Interviewer: A tyrosine sits on a strand near a leucine-rich helix in this target, a Crp/Fnr family transcriptional regulator from Eubacteriales.

The target sequence is: MSNPKTIPDLDRFAFFHGLPPAFLQTWKRNFSRMSFAKRQRLVFPSSCSDVIFFVLSGKVKIAYTSEDGKEFAIAILSAGEVYSEHSLALATAIEKTEVLYVSMADFKAMMDECPELARHLVRLLGKILRLTNDLIVDLAFRETSSRLARVFRRTMQGKNDNAIYLTHEELASLSGSTRQTINEILRHWEQQGIVALHRGYVVLLLPERLWEKISHEYS

The starting minibinder, 64 residues long, is: EITPRDLLRIMFFLITSSVSSPDLLRDLEAAKDEYEADPNADAQEFLRRVRRIFRAHGIDLGFN

Structure prediction before any mutation:
């Protein structure tokens, strides 16, 4: 039994801002409060229903675990943030944490009663999509930079000149990427003084900086 | 090592857990199945497709 505390007003969460106070007061009764110790997985006692939880205090790590057991942390939730608990993503307290939670069934009934709540959910979905896009771009840029650096290193083996005589399209093919992405990486390296770009070839100005980008440094 | 496919699985899980419309869920699941079946599918194009699916159902996520 981990719920002796009163349920605070729901409008403390930005997710509920702008909604009628009477509506929030009515539905407050359907929320429950629960505490988790550092490193404790968030598990909810309810009768097999999925829940939505809101962080009152503390921090919750959301991690995906692949079938081969590898874990990737996708977000750290702080006070005021919301998440829908499901079996595929692990929620773990990384410090002492308190949450409010409500069943998915009650949350859907809340949306039926107050359509303005649906607009707040749409905003949350947009944030998730933006976060995902940013992570994909970061991952692709870092991974492709490592592959391109390896192409450059292989091309330079056994040679004394520091020029790579390959087009951007050829570099894309060799690195498993697109010409557009290669252009972006090369322009970024030129801005850093690592390479000089010429028509038909690339000069390596600071090759040691490129070797730092090989994937073992990013694992 | 995390991949774009892993990130898309996570994104899809989070988004569909918040969606109650059966028609929208069906369209999203179909797009995911098509993406998963093509090992060469572009992750950013899939995200644009997800955005277009929401828009077709009258929902503008505000992310371009």
């Amino acid at each position: 039994m981990s719920n002796p505390k009163t349920i605070p007003d729901l409008d403390r969460f930005a997710f509920f801002h702008g909604l009628p106070p009477a509506f929030l007061q009515t539905w407050k009764r359907n929320f429950s409060r629960m505490s988790f110790a550092k490193r404790q997985r968030l598990v909810f006692p309810s009768s097999c229903s999925d829940v939505i939880f809101f962080v009152l205090s503390g921090k919750v790590k959301i991690a995906y675990t692949s079938e081969d057991g590898k874990e990737f942390a996708i977000a750290i939730l702080s006070a005021g943030e919301v998440y829908s608990e499901h079996s595929l993503a692990l929620a773990t307290a990384i410090e002492k944490t308190e949450v409010l939670y409500v069943s998915m069934a009650d949350f859907k009934a809340m949306m039926d009663e107050c359509p303005e709540l649906a607009r707040h959910l749409v905003r949350l979905l947009g944030k998730i999509l933006r976060l995902t896009n940013d992570l994909i771009v970061d991952l692709a840029f870092r991974e492709t930079s490592s592959r391109l650096a390896r192409v450059f290193r292989r091309t330079m083996q056994g040679k004394n000149d520091n020029a790579i005589y390959l087009t951007h399209e050829e570099l894309a093919s060799l690195s498993g990427s697109t010409r557009q992405t290669i252009n972006e990486i090369l322009r970024h390296w030129e801005q850093q003084g690592i390479v000089a770009l010429h028509r038909g070839y690339v000069v390596l100005l600071l090759p040691e900086r490129l070797w730092e980008k090989i994937s073992h440094e990013y694992s | 090592e995390i991949t774009p496919r892993d990130l898309l699985r996570i994104m899809f899980f989070l988004i569909t857990s918040s969606v109650s419309s059966p028609d929208l869920l069906r369209d999203l699941e179909a797009a995911k199945d098509e993406y998963e079946a093509d090992p060469n599918a572009d992750a950013q194009e899939f995200l644009r497709r997800v955005r277009r699916i929401f828009r077709a159902h009258g929902i503008d996520l505000g992310f371009n």

How do they meet?

Designer: The binder's first helix lies against that tyrosine, Y83, and the target's helical stretch from L121 to L139. Its third helix and final loop cover more of that stretch. All structures and binding effects here are model predictions, so experiments might disagree. Each edit is made on the template, meaning the best design so far.

Interviewer: Can you tell me whether V50A damages the interface?

Designer: Yes, binding is predicted to suffer. V50, in the binder's third helix, only grazes target L129, and the alanine design has no reliable placement on the target. So slight a contact explains little, though valine may also support the binder's own fold. The starting design remains the template.

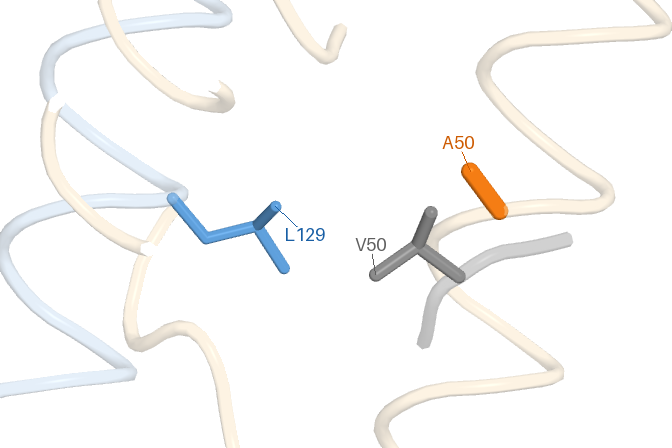
V50A is overlaid on the template's pose, with the old side chain gray, the new one orange and target L129 blue. Each close-up shows one of several predicted models, with close polar atoms joined by dashes; the description keeps to bonds found in a majority of the models.

Interviewer: Suppose someone swaps in I15M. Is that an upgrade?

Designer: No, a predicted downgrade. I15, in the first helix, rests against target L125, I128 and L129. With methionine, the bound arrangement becomes uncertain. A compact, branched side chain may fit this greasy patch better than a long, flexible one, and I15 stays.

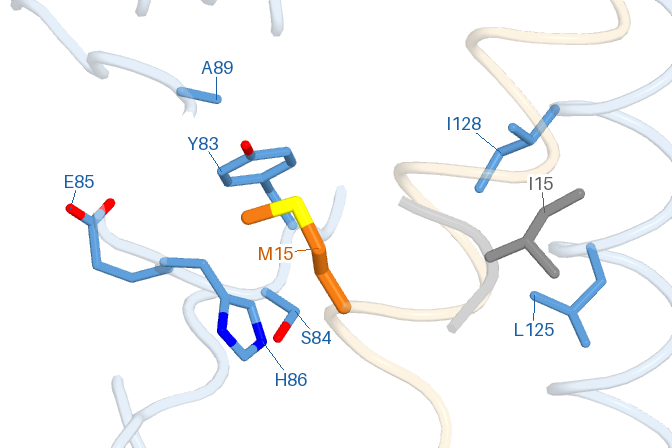
I15M is overlaid on the template's pose near target Y83, H86, L125 and I128.

Interviewer: Give a verdict on L14F: tighter, looser or the same?

Designer: Much tighter, as modelled. Leucine at this first-helix position touches target Y83 and I128. Phenylalanine keeps both and also reaches S84, L124 and L125, while binder I15 gives up its contact with L125. The larger ring probably fills a hydrophobic hollow between strand and helix that leucine leaves partly empty. This design becomes the template.

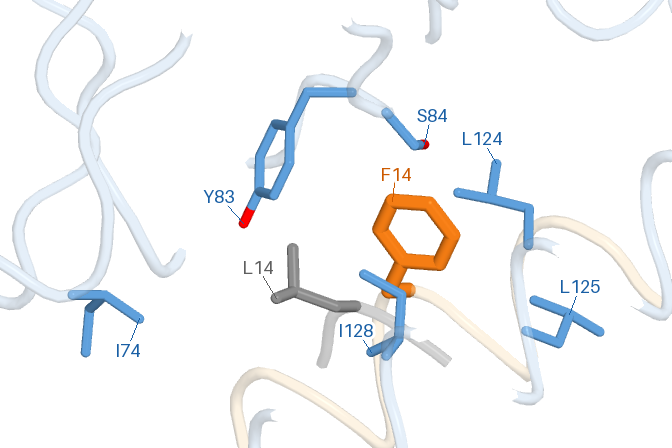
L14F is shown among target I74, Y83, S84, L124, L125 and I128.

Interviewer: Is R9M a gain-of-affinity edit?

Designer: No, it sharply reduces predicted affinity. R9, in the first helix, only brushes target Y64 and L88, yet the methionine design has no dependable pose. Those light contacts don't account for a loss this large. The template keeps arginine.

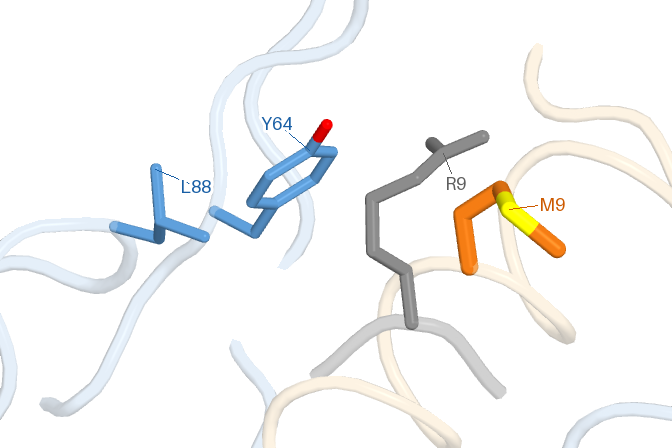
R9M is shown beside target Y64 and L88.

Interviewer: Does R9W, at the same position, damage the interface?

Designer: Yes, binding is expected to suffer badly. A large aromatic ring might seem a good partner for target Y64 and L88, but no trustworthy complex emerges. Both replacements remove a positive charge and add hydrophobic surface, so this position may need a charged or polar side chain. R9 stays.

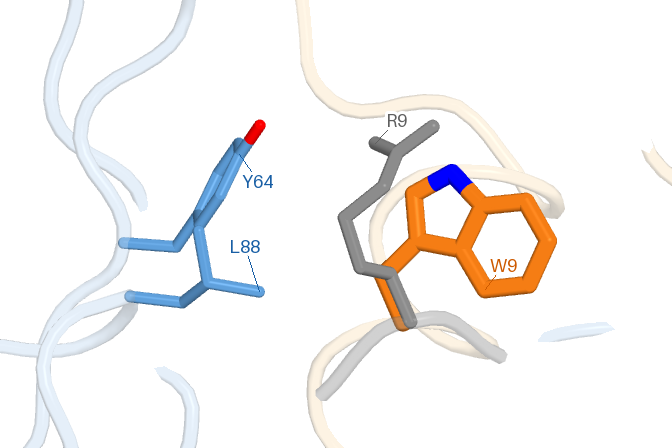
R9W is shown with target Y64 and L88.

Interviewer: Would swapping in F13A be an upgrade?

Designer: Yes, a predicted upgrade. F13, in the first helix, leans on the target's loop residues H86 and L88, and alanine still meets both. The contacts leave the gain unexplained, but the ring may be more bulk than this loop comfortably accepts, and alanine suits a helix well. F13A joins L14F in the template.

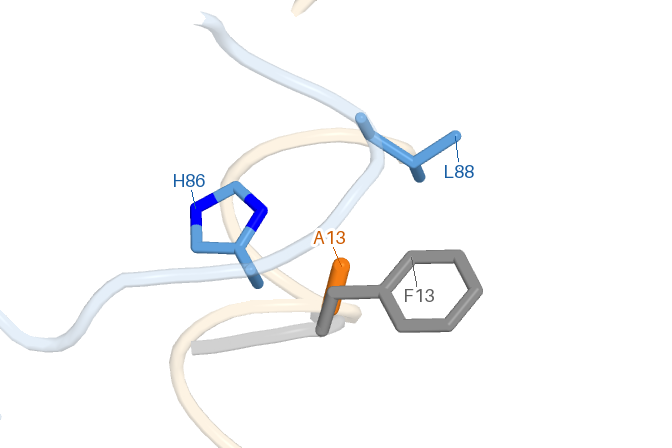
F13A is shown next to target H86 and L88.

Interviewer: What is the verdict on F63Y: tighter, looser or the same?

Designer: About the same, by prediction. In the template, F63 of the binder's final loop lies against target L129 and R130. Tyrosine keeps R130, loses L129 and forms a hydrogen bond to N133. The polar gain may simply offset the lost packing, and the template keeps F63.

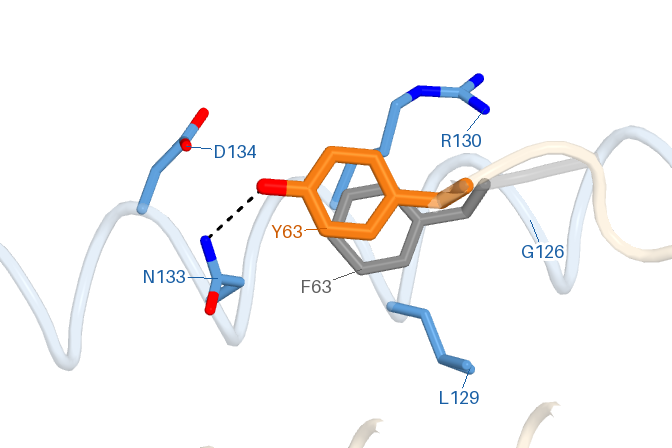
F63Y is shown with target G126, L129, R130, N133 and D134.

Interviewer: Does L61S raise affinity?

Designer: No, computed affinity falls steeply. L61, also in the final loop, covers target L129, and the serine design cannot be placed with confidence. A small hydroxyl side chain is a poor partner for leucine, so the loop probably loses a hydrophobic anchor. L61 is retained.

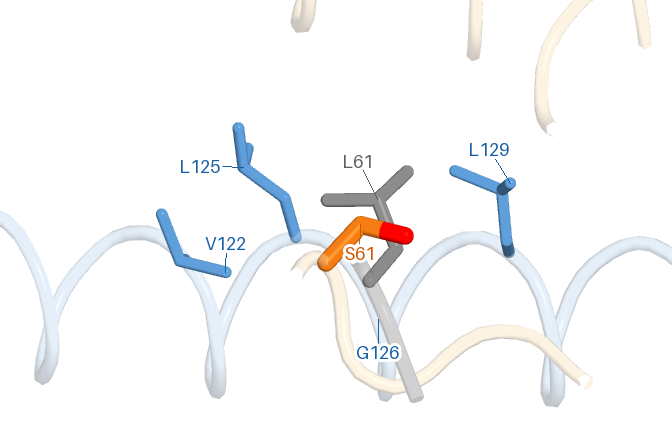
L61S is overlaid on the template's pose near target V122, L125, G126 and L129.

Interviewer: Can you say whether F54E harms the interface?

Designer: Yes, predicted binding suffers greatly. F54, in the third helix, sits against target L125, whereas glutamate leaves the binder without a convincing pose. The likely cost is putting a negative charge, which prefers water, against a hydrocarbon surface. The template is unchanged.

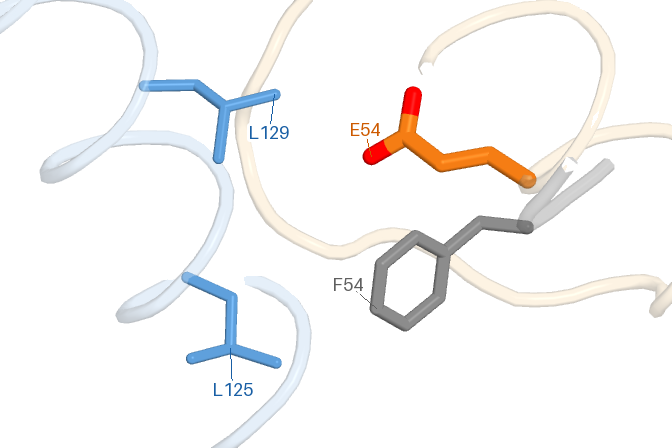
F54E is overlaid on the template's pose beside target L125 and L129.

Interviewer: Suppose the edit is R51A. Is that an upgrade?

Designer: Yes, an upgrade in modelled binding. R51, in the third helix, presses on target L129, which alanine only skims. Elsewhere, binder M11 gains target I128 and binder L61 gains target V122, while binder F14 loses a contact it has in the template with target H86. Removing a long, charged side chain may let its neighbours settle onto the hydrophobic helix. R51A is carried forward with L14F and F13A.

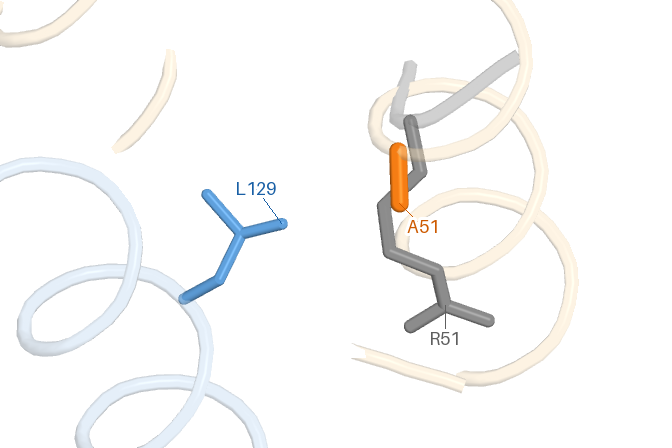
R51A is shown beside target L129.

Interviewer: Tighter, looser or the same for I10H?

Designer: Predicted binding is about the same. I10, in the first helix, contacts the target's strand residues Y64 and I74. Histidine keeps I74, trades Y64 for H86 and hydrogen-bonds to Y83, while binder L7 picks up target F72. This partly polar corner seems to accept either chemistry, and the template stays with isoleucine.

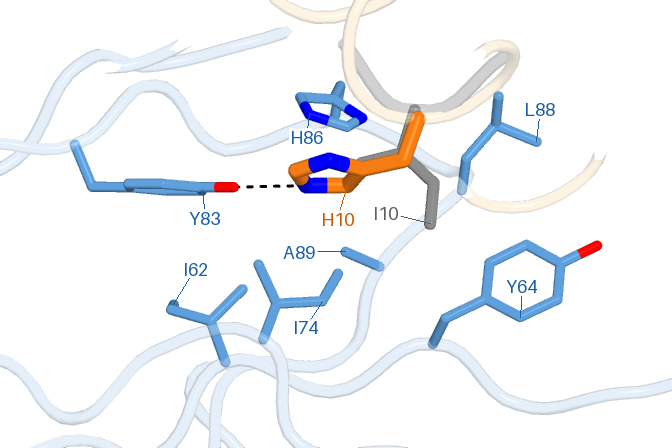
I10H is shown among target Y64, I74, Y83, H86 and L88.

Interviewer: Is G62W a gain-of-affinity edit?

Designer: No, computed affinity is essentially unchanged. G62, in the final loop, hydrogen-bonds to target R130 through its backbone. Tryptophan makes the same bond, and its ring finds no additional packing on the target, which is probably why the extra size matters so little. Glycine stays.

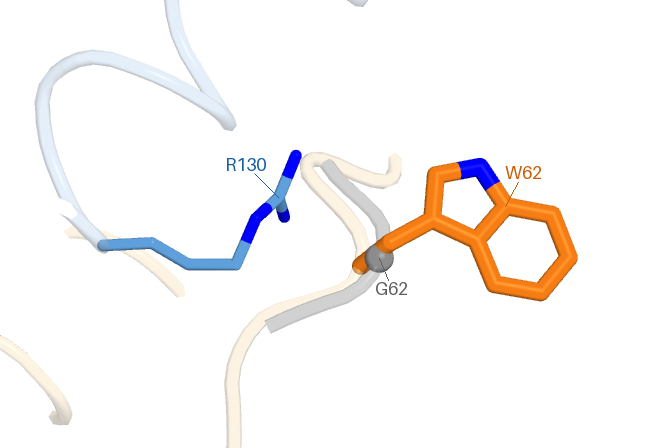
G62W is shown next to target R130.

Interviewer: Does E1S damage the interface?

Designer: No, binding is expected to hold at about the same level. E1, at the binder's tip, makes a backbone hydrogen bond to target S66. Serine has only glancing contact with S66 and D68, and binder L7 loses target L139. The tip seems to contribute little, and the edit is not carried forward.

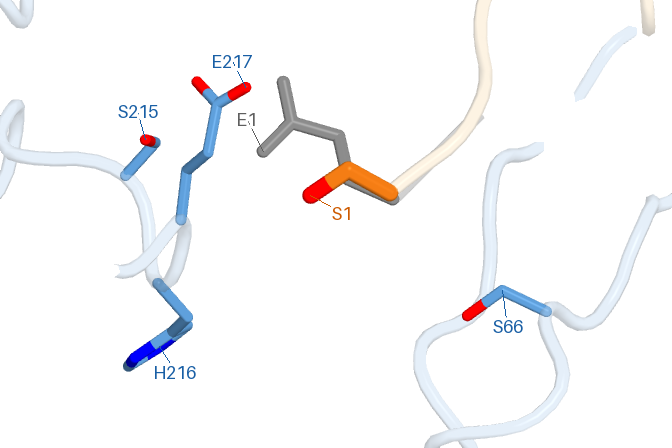
E1S is shown with target S66, S215, H216 and E217.

Interviewer: If someone swaps in F54M, is that an upgrade?

Designer: No, the prediction is more of a wash. Methionine touches target L125 more lightly than the ring does, but binder S18 and L61 now reach L125, and binder F14 regains target H86. Those contacts may compensate. Set beside F54E, this suggests that the position needs hydrophobic character more than an aromatic ring. The template keeps F54.

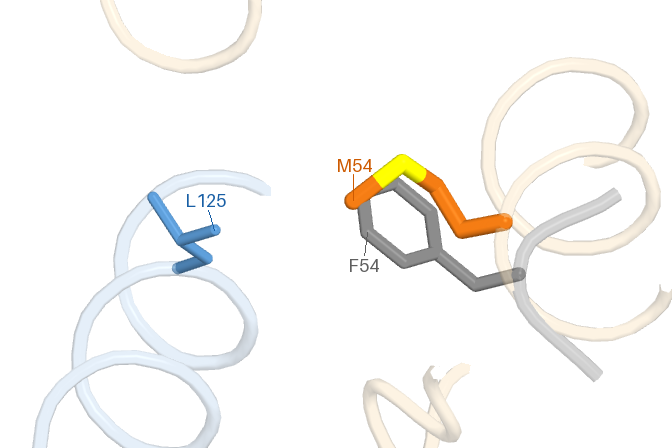
F54M is shown beside target L125.

Interviewer: Give a verdict on P4L: tighter, looser or the same?

Designer: Far looser, as predicted. P4 sits at the start of the first helix, against target I136 and L139, and the leucine design has no well-defined bound position. Leucine is hydrophobic too, so proline's compact shape or its rigid backbone is probably what counts. P4 stays.

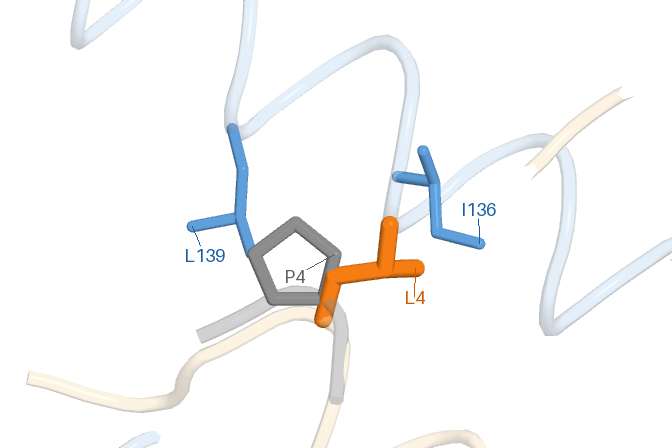
P4L is overlaid on the template's pose near target I136 and L139.

Interviewer: Which design ranks highest overall?

Designer: The one carrying F13A, L14F and R51A. Its predicted binding is far better than the starting design's, and its interface is modelled with confidence.

Its sequence is: EITPRDLLRIMFAFITSSVSSPDLLRDLEAAKDEYEADPNADAQEFLRRVARIFRAHGIDLGFN

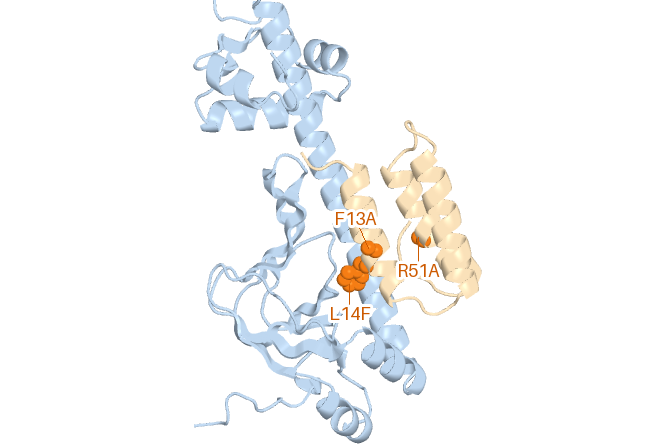
The whole final complex is shown with the target pale blue, the binder pale orange and the side chains changed by F13A, L14F and R51A as orange spheres.

Interviewer: What does this target want from a binder?

Designer: The predictions favor a hydrophobic face with carefully placed bulk. At its centre is phenylalanine at binder position 14, reaching between target Y83 and the helix bearing L124, L125 and I128. Binder M11, I15, L61 and F63 gather around target L129, while P4 and L7 cover I136 and L139. Position 54 suits a hydrophobic side chain facing target L125, either phenylalanine or methionine. At binder positions 13 and 51, alanine is favored over the larger starting residues.

The hydrogen bonds offered by histidine at binder position 10 or tyrosine at 63 bring no clear predicted gain, and positions 1 and 62 tolerate the edits tried. The predictions argue against serine at 61 or glutamate at 54, and against hydrophobic replacements for R9. They also favor keeping the binder's P4, I15 and V50, where even the nonpolar alternatives tried weaken modelled binding.